# Fitting a minibinder to a Catenulispora glyoxalase

The site considered here, on a glyoxalase from Catenulispora, poses a mixed chemical problem. It is built mostly from loops, with arginines and lysines lying beside a stretch rich in tyrosine, proline and aspartate. An 89-residue helical minibinder has to accommodate charged groups, aromatic rings and exposed backbone on one surface.

Target sequence: MTALALDHVGINVPETSFPFWQELLRHLGASLELDGNHFDAHISDGTFLCVTATKEPHAGAGYHRRRTGLSHLALRLRTREDVAALVSDFLEPRGIKPLYGGPTDYDYAPGYFALYFEDPSRLKIEIMTSKVQA

Starting binder: QTPEEFAEELLRPIERKLRRLQAMAPQLTEEERQIVRNLMRALREGKMPGMNVLFDEDRPPEEKKMLLEEQAEMVMRRLKEAERRARRR

This is the structural model for those sequences.
Amino acid sequence: MTALALDHVGINVPETSFPFWQELLRHLGASLELDGNHFDAHISDGTFLCVTATKEPHAGAGYHRRRTGLSHLALRLRTREDVAALVSDFLEPRGIKPLYGGPTDYDYAPGYFALYFEDPSRLKIEIMTSKVQA
Amino acid sequence: QTPEEFAEELLRPIERKLRRLQAMAPQLTEEERQIVRNLMRALREGKMPGMNVLFDEDRPPEEKKMLLEEQAEMVMRRLKEAERRARRR
């Protein structure tokens, strides 16, 4: 196996999206270290996501996933049931409609089952599982 | 252009690529062959990834087109990579 591994990624989100990311990552089981307008979310085996609320003077540019920058973020769960449960347990109570009519199998890959949705700024989030080992 | 017409445009090159990969079956791995079989079945059944958006009455046409394009791009990238690998074998 290669020695290369992802250590962390930092994302800046609008202030209106910051509570959403806290709620989502806690719901998915991440341990959060919150400090003001920033938190680290510990995902697995030392990998973490840094989330920062964008402040003035940088907030006016906004986000769009088709512009240069982050197009989407994908997180893996262990089972199809965990992926499907996110719809009833997290999305529906918040009025969030899945993208692409999901969650669904992507028949072009073995066991690939994915749910796509948006944060409040329309940042695309993918929650998936597959039979291929991480 | 309607989202339905746009979807048809997006699916044409995907279908062409799938048929080319089908014709290259001896050069594909079993995993690649399974991907091609799965997508060909989805195409025949009208169940290609992302096509559900056409039936979403709550989404504006331009949003439907963006979502369709995103899914088509993902499928096409995977097929192009499979083709490149097969040609090198």

All structures and outcomes here are computed predictions, not measurements. Each design alters the template, meaning the best binder so far, and is compared with it. The changed residues are always the binder's.

## 1. Glu70Tyr

In the starting template, Glu70 of helix 4 forms salt bridges with the target's Arg65 and Lys124, lies against Arg66 and Tyr100, and hydrogen-bonds to Tyr100. With tyrosine here, predicted binding is reduced, and the binder cannot be placed reliably. A bulky, neutral ring probably cannot stand in for a carboxylate between two positive charges.

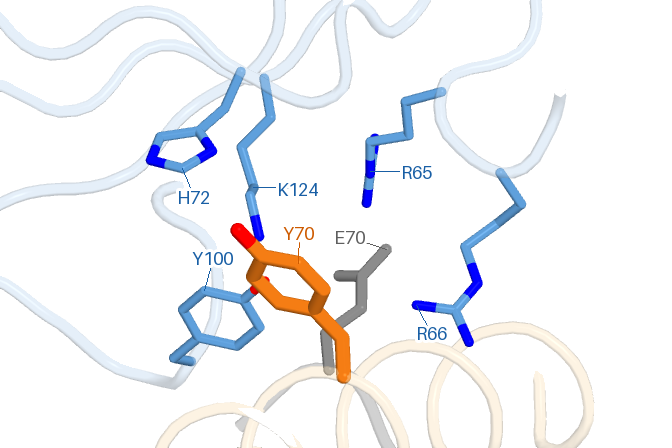
Glu70Tyr near the target's Arg65, Arg66, Tyr100 and Lys124, with the old side chain gray, the new one orange and target residues blue. Here and below, any dashes link polar atoms that lie close in one sampled model; some don't hold up in repeat predictions, and the text doesn't count them.

## 2. Leu39Val and Glu70Gln

Leu39, in helix 2, rests on the target's Tyr108, while Glu70 bridges Arg65 and Lys124. The design ranks worse, and its pose is uncertain. Glutamine keeps glutamate's shape without its charge, a plausible cause, but the shorter valine may share the blame.

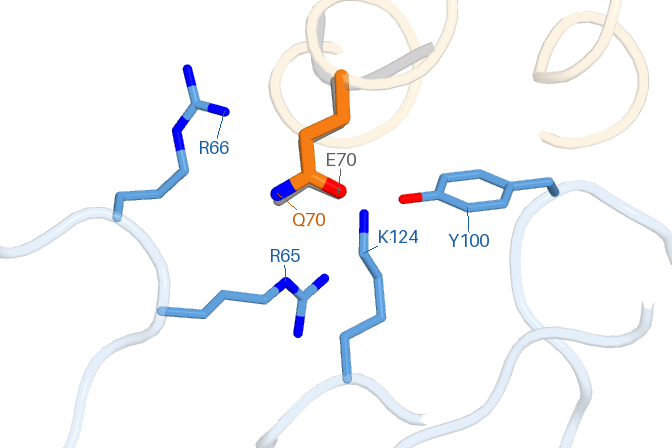
Glu70Gln beside the target's Arg65, Arg66, Tyr100 and Lys124.

## 3. Gln34Glu

Gln34 sits in helix 2 with no lasting contact to the target. The change is predicted to be neutral and is not kept. Glutamate finds no partner either, which likely explains why the added charge matters little.

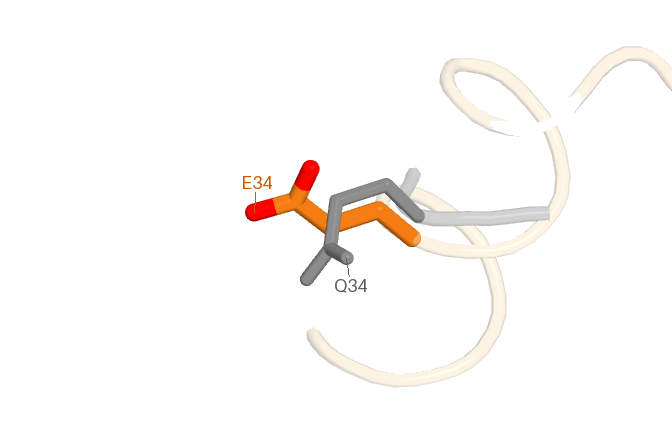
Gln34Glu, with no target residue near enough to draw.

## 4. Leu67Ala

Leu67, in helix 4, lies against the target's Leu99 and Tyr100. Predicted binding is about unchanged, and the template stays. The variant has no dependable pose, however, so this is weak evidence that the leucine is dispensable.

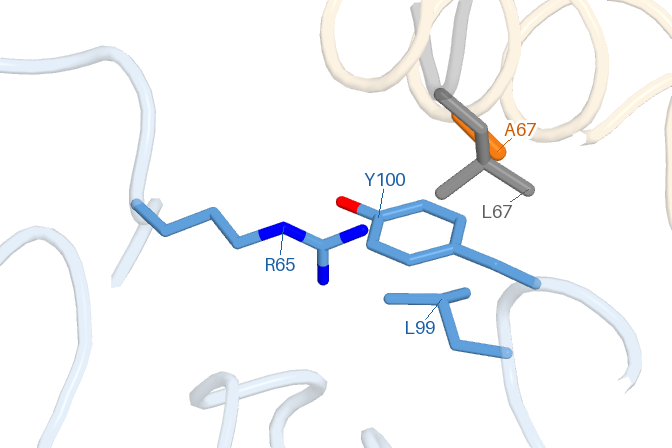
Leu67Ala with the target's Arg65, Leu99 and Tyr100.

## 5. Arg59Tyr

Arg59, in a binder loop, hydrogen-bonds to the backbone of the target's Pro98. The modelled interaction gets stronger, and this design becomes the template. Tyr59 leans on the target's Lys97, and the binder's Asn52 gains a hydrogen bond to the backbone of the target's Tyr100. A ring can cover the hydrocarbon stem of a lysine, and removing a positive charge near that lysine may also help.

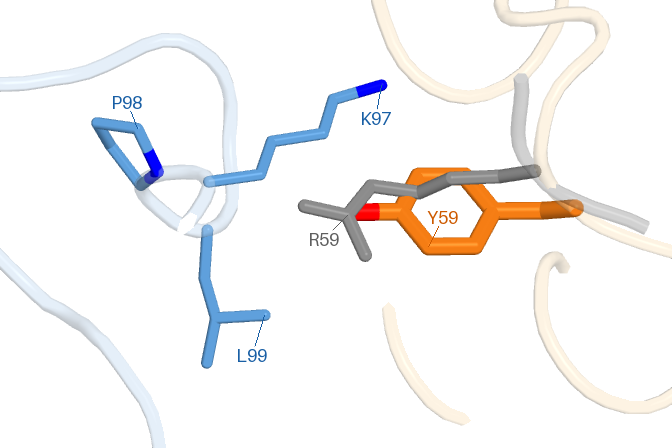
Arg59Tyr alongside the target's Lys97, Pro98 and Leu99.

## 6. Gln71Trp

Gln71, in helix 4, touches the target's Tyr100 and Tyr106. The tryptophan design ranks about level with the template and is set aside. Trp71 meets the same tyrosines, and the binder's Pro49 and Leu67 add contacts, but Glu70 loses its hydrogen bond to the target's Tyr100. Gains and losses may cancel.

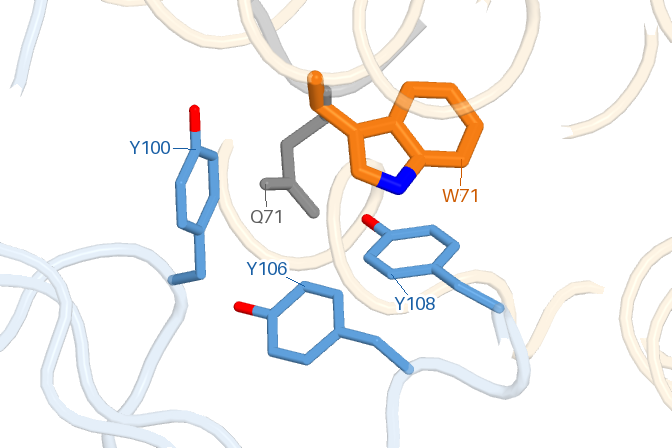
Gln71Trp among the target's Tyr100, Tyr106 and Tyr108.

## 7. Glu70Ser

In the current template, Glu70 pairs with the target's Arg65 and Lys124, touches Arg66 and hydrogen-bonds to Tyr100. Serine is predicted to be strongly deleterious, and no trustworthy pose emerges. Its hydroxyl can form hydrogen bonds, but it seems to lack the reach and charge this position needs.

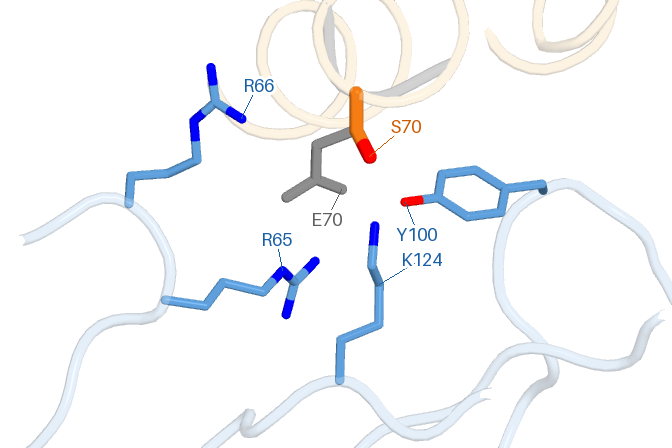
Glu70Ser facing the target's Arg65, Arg66, Tyr100 and Lys124.

## 8. Met74Glu

Met74, in helix 4, contacts the target's Tyr106, Tyr108 and Tyr116. Predicted binding is improved, so Glu74 enters the template. Of those rings it touches only Tyr108, which the binder's Ile35 and Leu39 now leave. The binder's Asn52 and Leu67 engage the target's Leu99–Tyr100 segment more fully, although Glu70 loses its hydrogen bond there. The benefit may come from this resettling, since the glutamate's own contacts do not explain it.

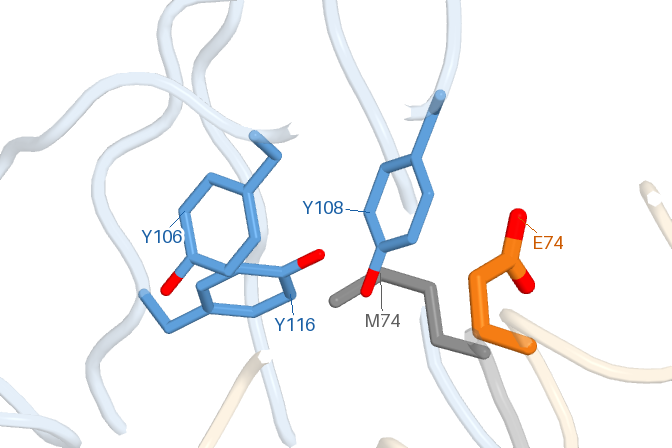
Met74Glu with the target's Tyr106, Tyr108 and Tyr116.

## 9. Gln71Tyr

Gln71 now lies against the target's Tyr100 and hydrogen-bonds to Tyr108. This design ranks better and takes over as the template. Tyr71 contacts both Tyr100 and Tyr106 of the target. The binder's Asn38 gains a hydrogen bond to the target's Asp107, while Pro49 loses touch with Tyr108. Ring-to-ring packing is a likely contributor, but aromatic character alone seems insufficient: the larger tryptophan brings no gain in design 6, albeit on a different template.

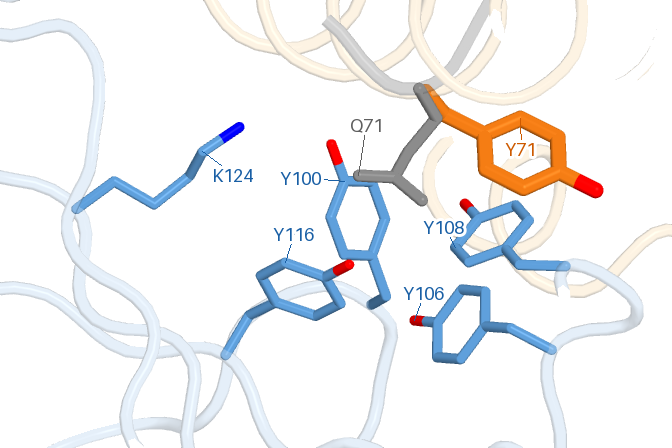
Gln71Tyr amid the target's Tyr100, Tyr106, Tyr108, Tyr116 and Lys124.

## 10. Asn38Lys and Pro49Gly

Asn38, in helix 2, hydrogen-bonds to the target's Asp107, and Pro49, in helix 3, sits against Tyr106. Together the changes are predicted to be harmful. Lys38 makes a salt bridge with Asp107, but Gly49 only grazes Tyr106. Losing proline's ring and rigidity may outweigh the new ion pair, or lysine may fit less well than asparagine; the two effects cannot be separated.

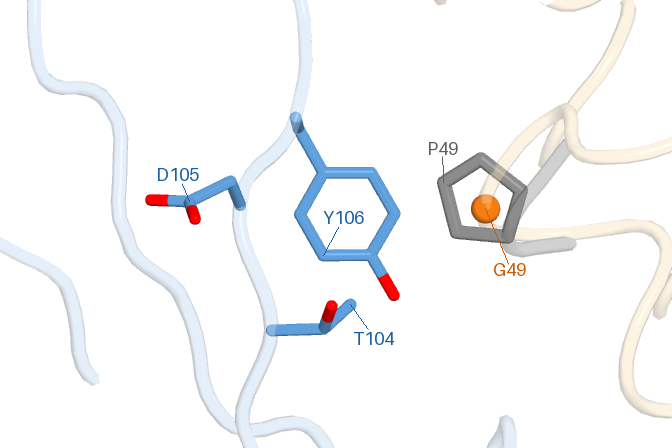
Pro49Gly next to the target's Thr104, Asp105 and Tyr106.

## 11. Val75Ile

Val75, in helix 4, makes only glancing contact with the target's Tyr108. Isoleucine is predicted to be harmless but no improvement, and valine stays. Both Ile75 and the binder's Tyr71 now rest on that ring, so extra packing there appears to add little.

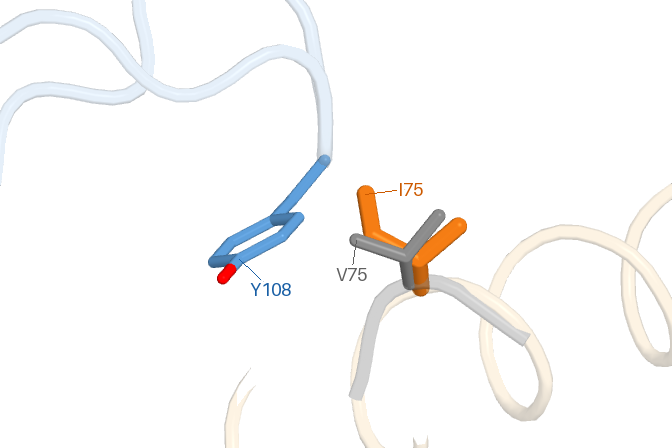
Val75Ile beside the target's Tyr108.

## 12. Ile35Ala and Leu39Phe

In helix 2, Ile35 touches the target's Asp107 and Ala109, and Leu39 touches Asp107. The modelled interaction gets weaker. Phe39 reaches the target's Tyr108, but Ala35 hardly meets the loop, and the binder's Glu31 and Asn38 lose their contact with Pro110 and hydrogen bond to Asp107, respectively. The binder's Glu74 also leaves Tyr108 and lies near the target's like-charged Glu126. Helix 2 seems to sit less well, through either change or both.

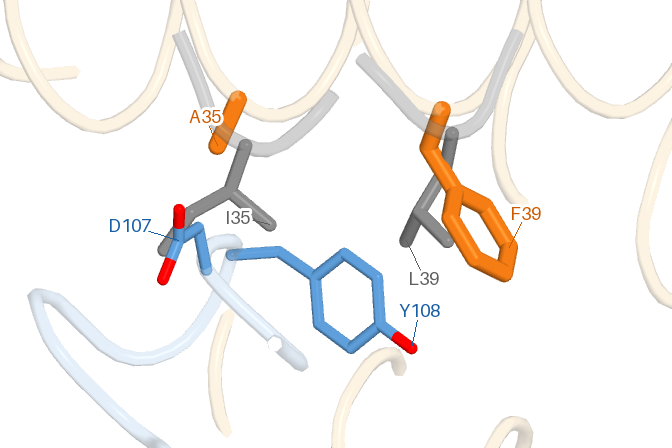
Ile35Ala and Leu39Phe opposite the target's Asp107 and Tyr108.

## 13. Gly50Leu

Gly50, in helix 3, just brushes the target's Tyr100. With leucine, the design ranks worse. The new side chain finds no stable contact, and the binder's Asn38 loses its hydrogen bond to the target's Asp107. Added bulk may disturb the local backbone while offering nothing in return.

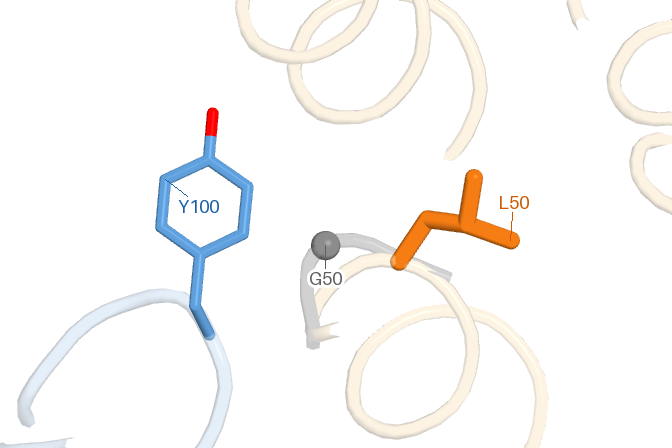
Gly50Leu near the target's Tyr100.

## 14. Asn38Tyr

Asn38 both lies against the target's Asp107 and hydrogen-bonds to it. Predicted binding is reduced. Tyr38 scarcely reaches the aspartate, and the hydrogen bond is gone. A compact amide probably suits this spacing better than a long side chain, which would also fit the lysine result in design 10.

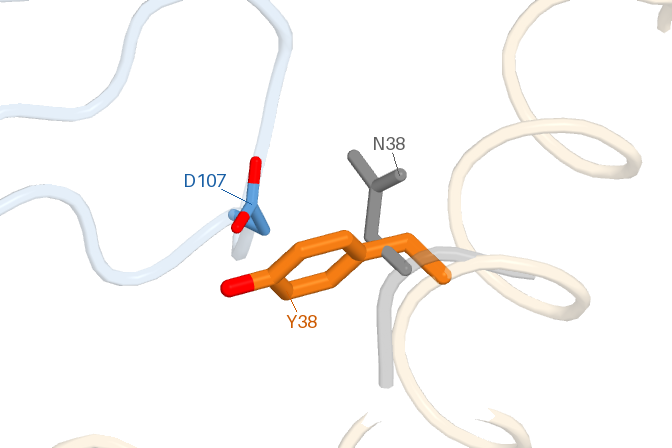
Asn38Tyr across from the target's Asp107.

## 15. Glu31Asp and Ala82Met

Glu31, in helix 2, rests against the target's Pro110, whereas Ala82, in helix 4, has no persistent target contact. The pair is predicted to be beneficial, and both changes join the template. Asp31 still touches Pro110, and Met82 stays off the target. The contacts do not explain the gain, and neither change can be credited alone.

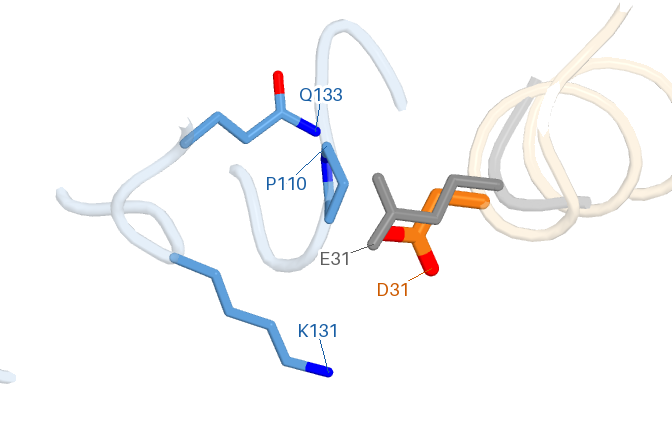
Glu31Asp with the target's Pro110, Lys131 and Gln133.

## 16. Leu67Ile and Arg78Gln

Leu67 contacts the target's Leu99 and Tyr100, and its backbone hydrogen-bonds to Tyr100. Arg78, further along helix 4, lies against the target's Tyr108 and Tyr112 and hydrogen-bonds to Tyr112. This design ranks far worse, and the binder shifts. Ile67 keeps both neighbors but not the hydrogen bond, while Gln78 merely skims Asp107. The binder's Asp31 and Ile35 lose their hold on the target, and new contacts from Asp56 and Tyr59 evidently fail to compensate. Losing the arginine is the likelier cause, though the pair cannot establish that.

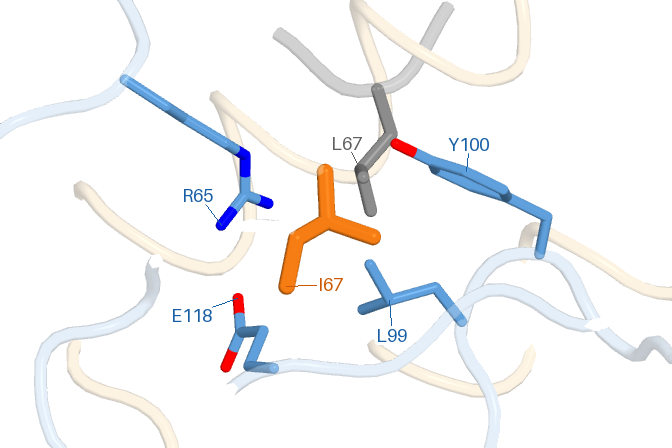
Leu67Ile near the target's Arg65, Leu99, Tyr100 and Glu118.

## 17. Arg78Ala

Here Arg78, the partner of the target's Tyr108 and Tyr112, is changed alone. The modelled interaction gets much weaker. The pose moves again, bringing Ala78 against the target's Tyr106, Asp107 and Tyr108, with no contact to Tyr112. The binder's Gly50 and Glu70 gain hydrogen bonds to the target's Tyr100, but Asp31, Ile35 and Asn38 all lose interactions. Arginine's length and flat, hydrogen-bonding head probably fix the orientation that lets helix 2 engage.

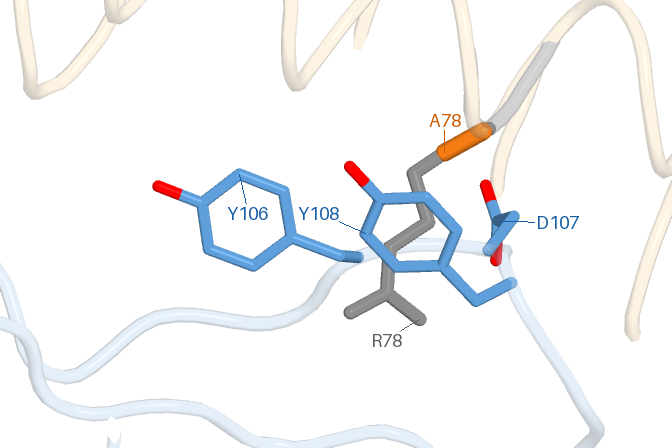
Arg78Ala with the target's Tyr106, Asp107 and Tyr108.

## 18. Leu67Ala

This change returns on a template where Leu67 touches the target's Leu99 and Tyr100 and makes a backbone hydrogen bond to Tyr100. This time it is predicted to be deleterious. Ala67 keeps its Tyr100 interactions but cannot reach Leu99. The binder's Tyr59 moves from the target's Lys97 to Leu99, and Ile35 and Asn52 each lose a contact. Given the neutral but uncertain design 4, leucine's value may depend on the packing that has since formed around it.

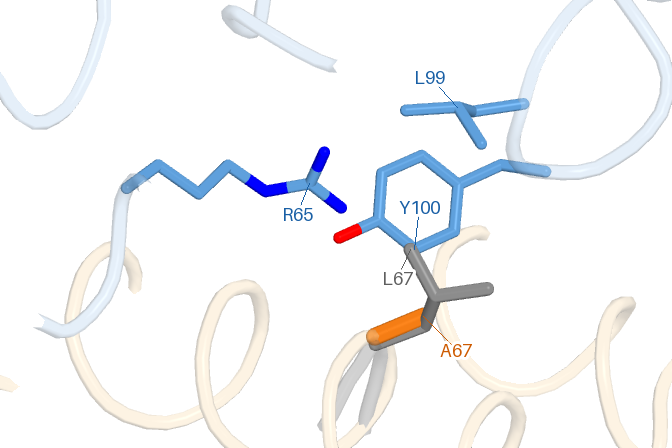
Leu67Ala beside the target's Arg65, Leu99 and Tyr100.

## 19. Glu70Ala

Glu70 lies along the target's Arg65 and Arg66, with salt bridges to Arg65 and Lys124 but no longer a hydrogen bond to Tyr100. With alanine, predicted binding is sharply reduced and the binder's placement becomes unreliable. Every replacement tried here removes the negative charge and unsettles the pose, pointing to the salt bridges as the key contribution.

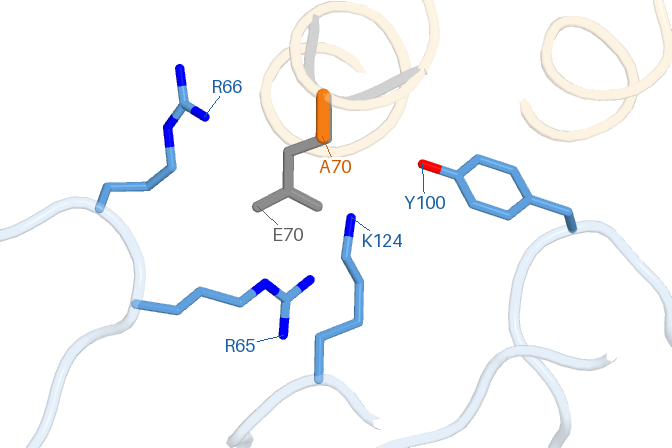
Glu70Ala near the target's Arg65, Arg66, Tyr100 and Lys124.

## What this target wants

The best binder is design 15, which carries Glu31Asp, Arg59Tyr, Gln71Tyr, Met74Glu and Ala82Met. It ranks far better than the start, and its interface is predicted with confidence.

Final binder: QTPEEFAEELLRPIERKLRRLQAMAPQLTEDERQIVRNLMRALREGKMPGMNVLFDEDYPPEEKKMLLEEYAEEVMRRLKEMERRARRR

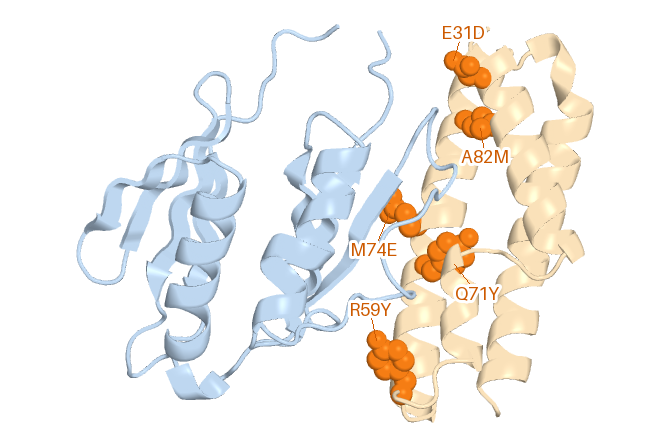
The final complex, with the target pale blue, the binder pale orange and side chains that differ from the start as orange spheres.

The predictions favor acidic side chains facing the target's basic residues, above all Glu70 between Arg65 and Lys124. The binder's Glu69 and Glu73 also pair with the target's Arg66, Glu63 with Arg122, and Asp56 and Asp58 with Lys97, although none of these five is tested by a change.

Along the tyrosine-rich loop, they favor a long, hydrogen-bonding Arg78 against the target's Tyr108 and Tyr112, Tyr71 against Tyr100 and Tyr106, and hydrophobic Leu67 over Leu99. Tyr59 suits the target's Lys97, and compact Asn38 suits Asp107. Glu74 is preferred to methionine, and Asp31 with Met82 is preferred as a pair, for less clear reasons. The binder's Ile35, Leu39 and Pro49 are worth retaining, though the evidence comes only from paired changes.

The predictions argue against removing the charge at binder position 70, shortening Arg78 or Leu67, and placing bulky side chains at 38 or 50. Extra contacts alone bring no assured gain, and changes that loosen helix 2 from the target's Asp107–Pro110 stretch mostly rank worse.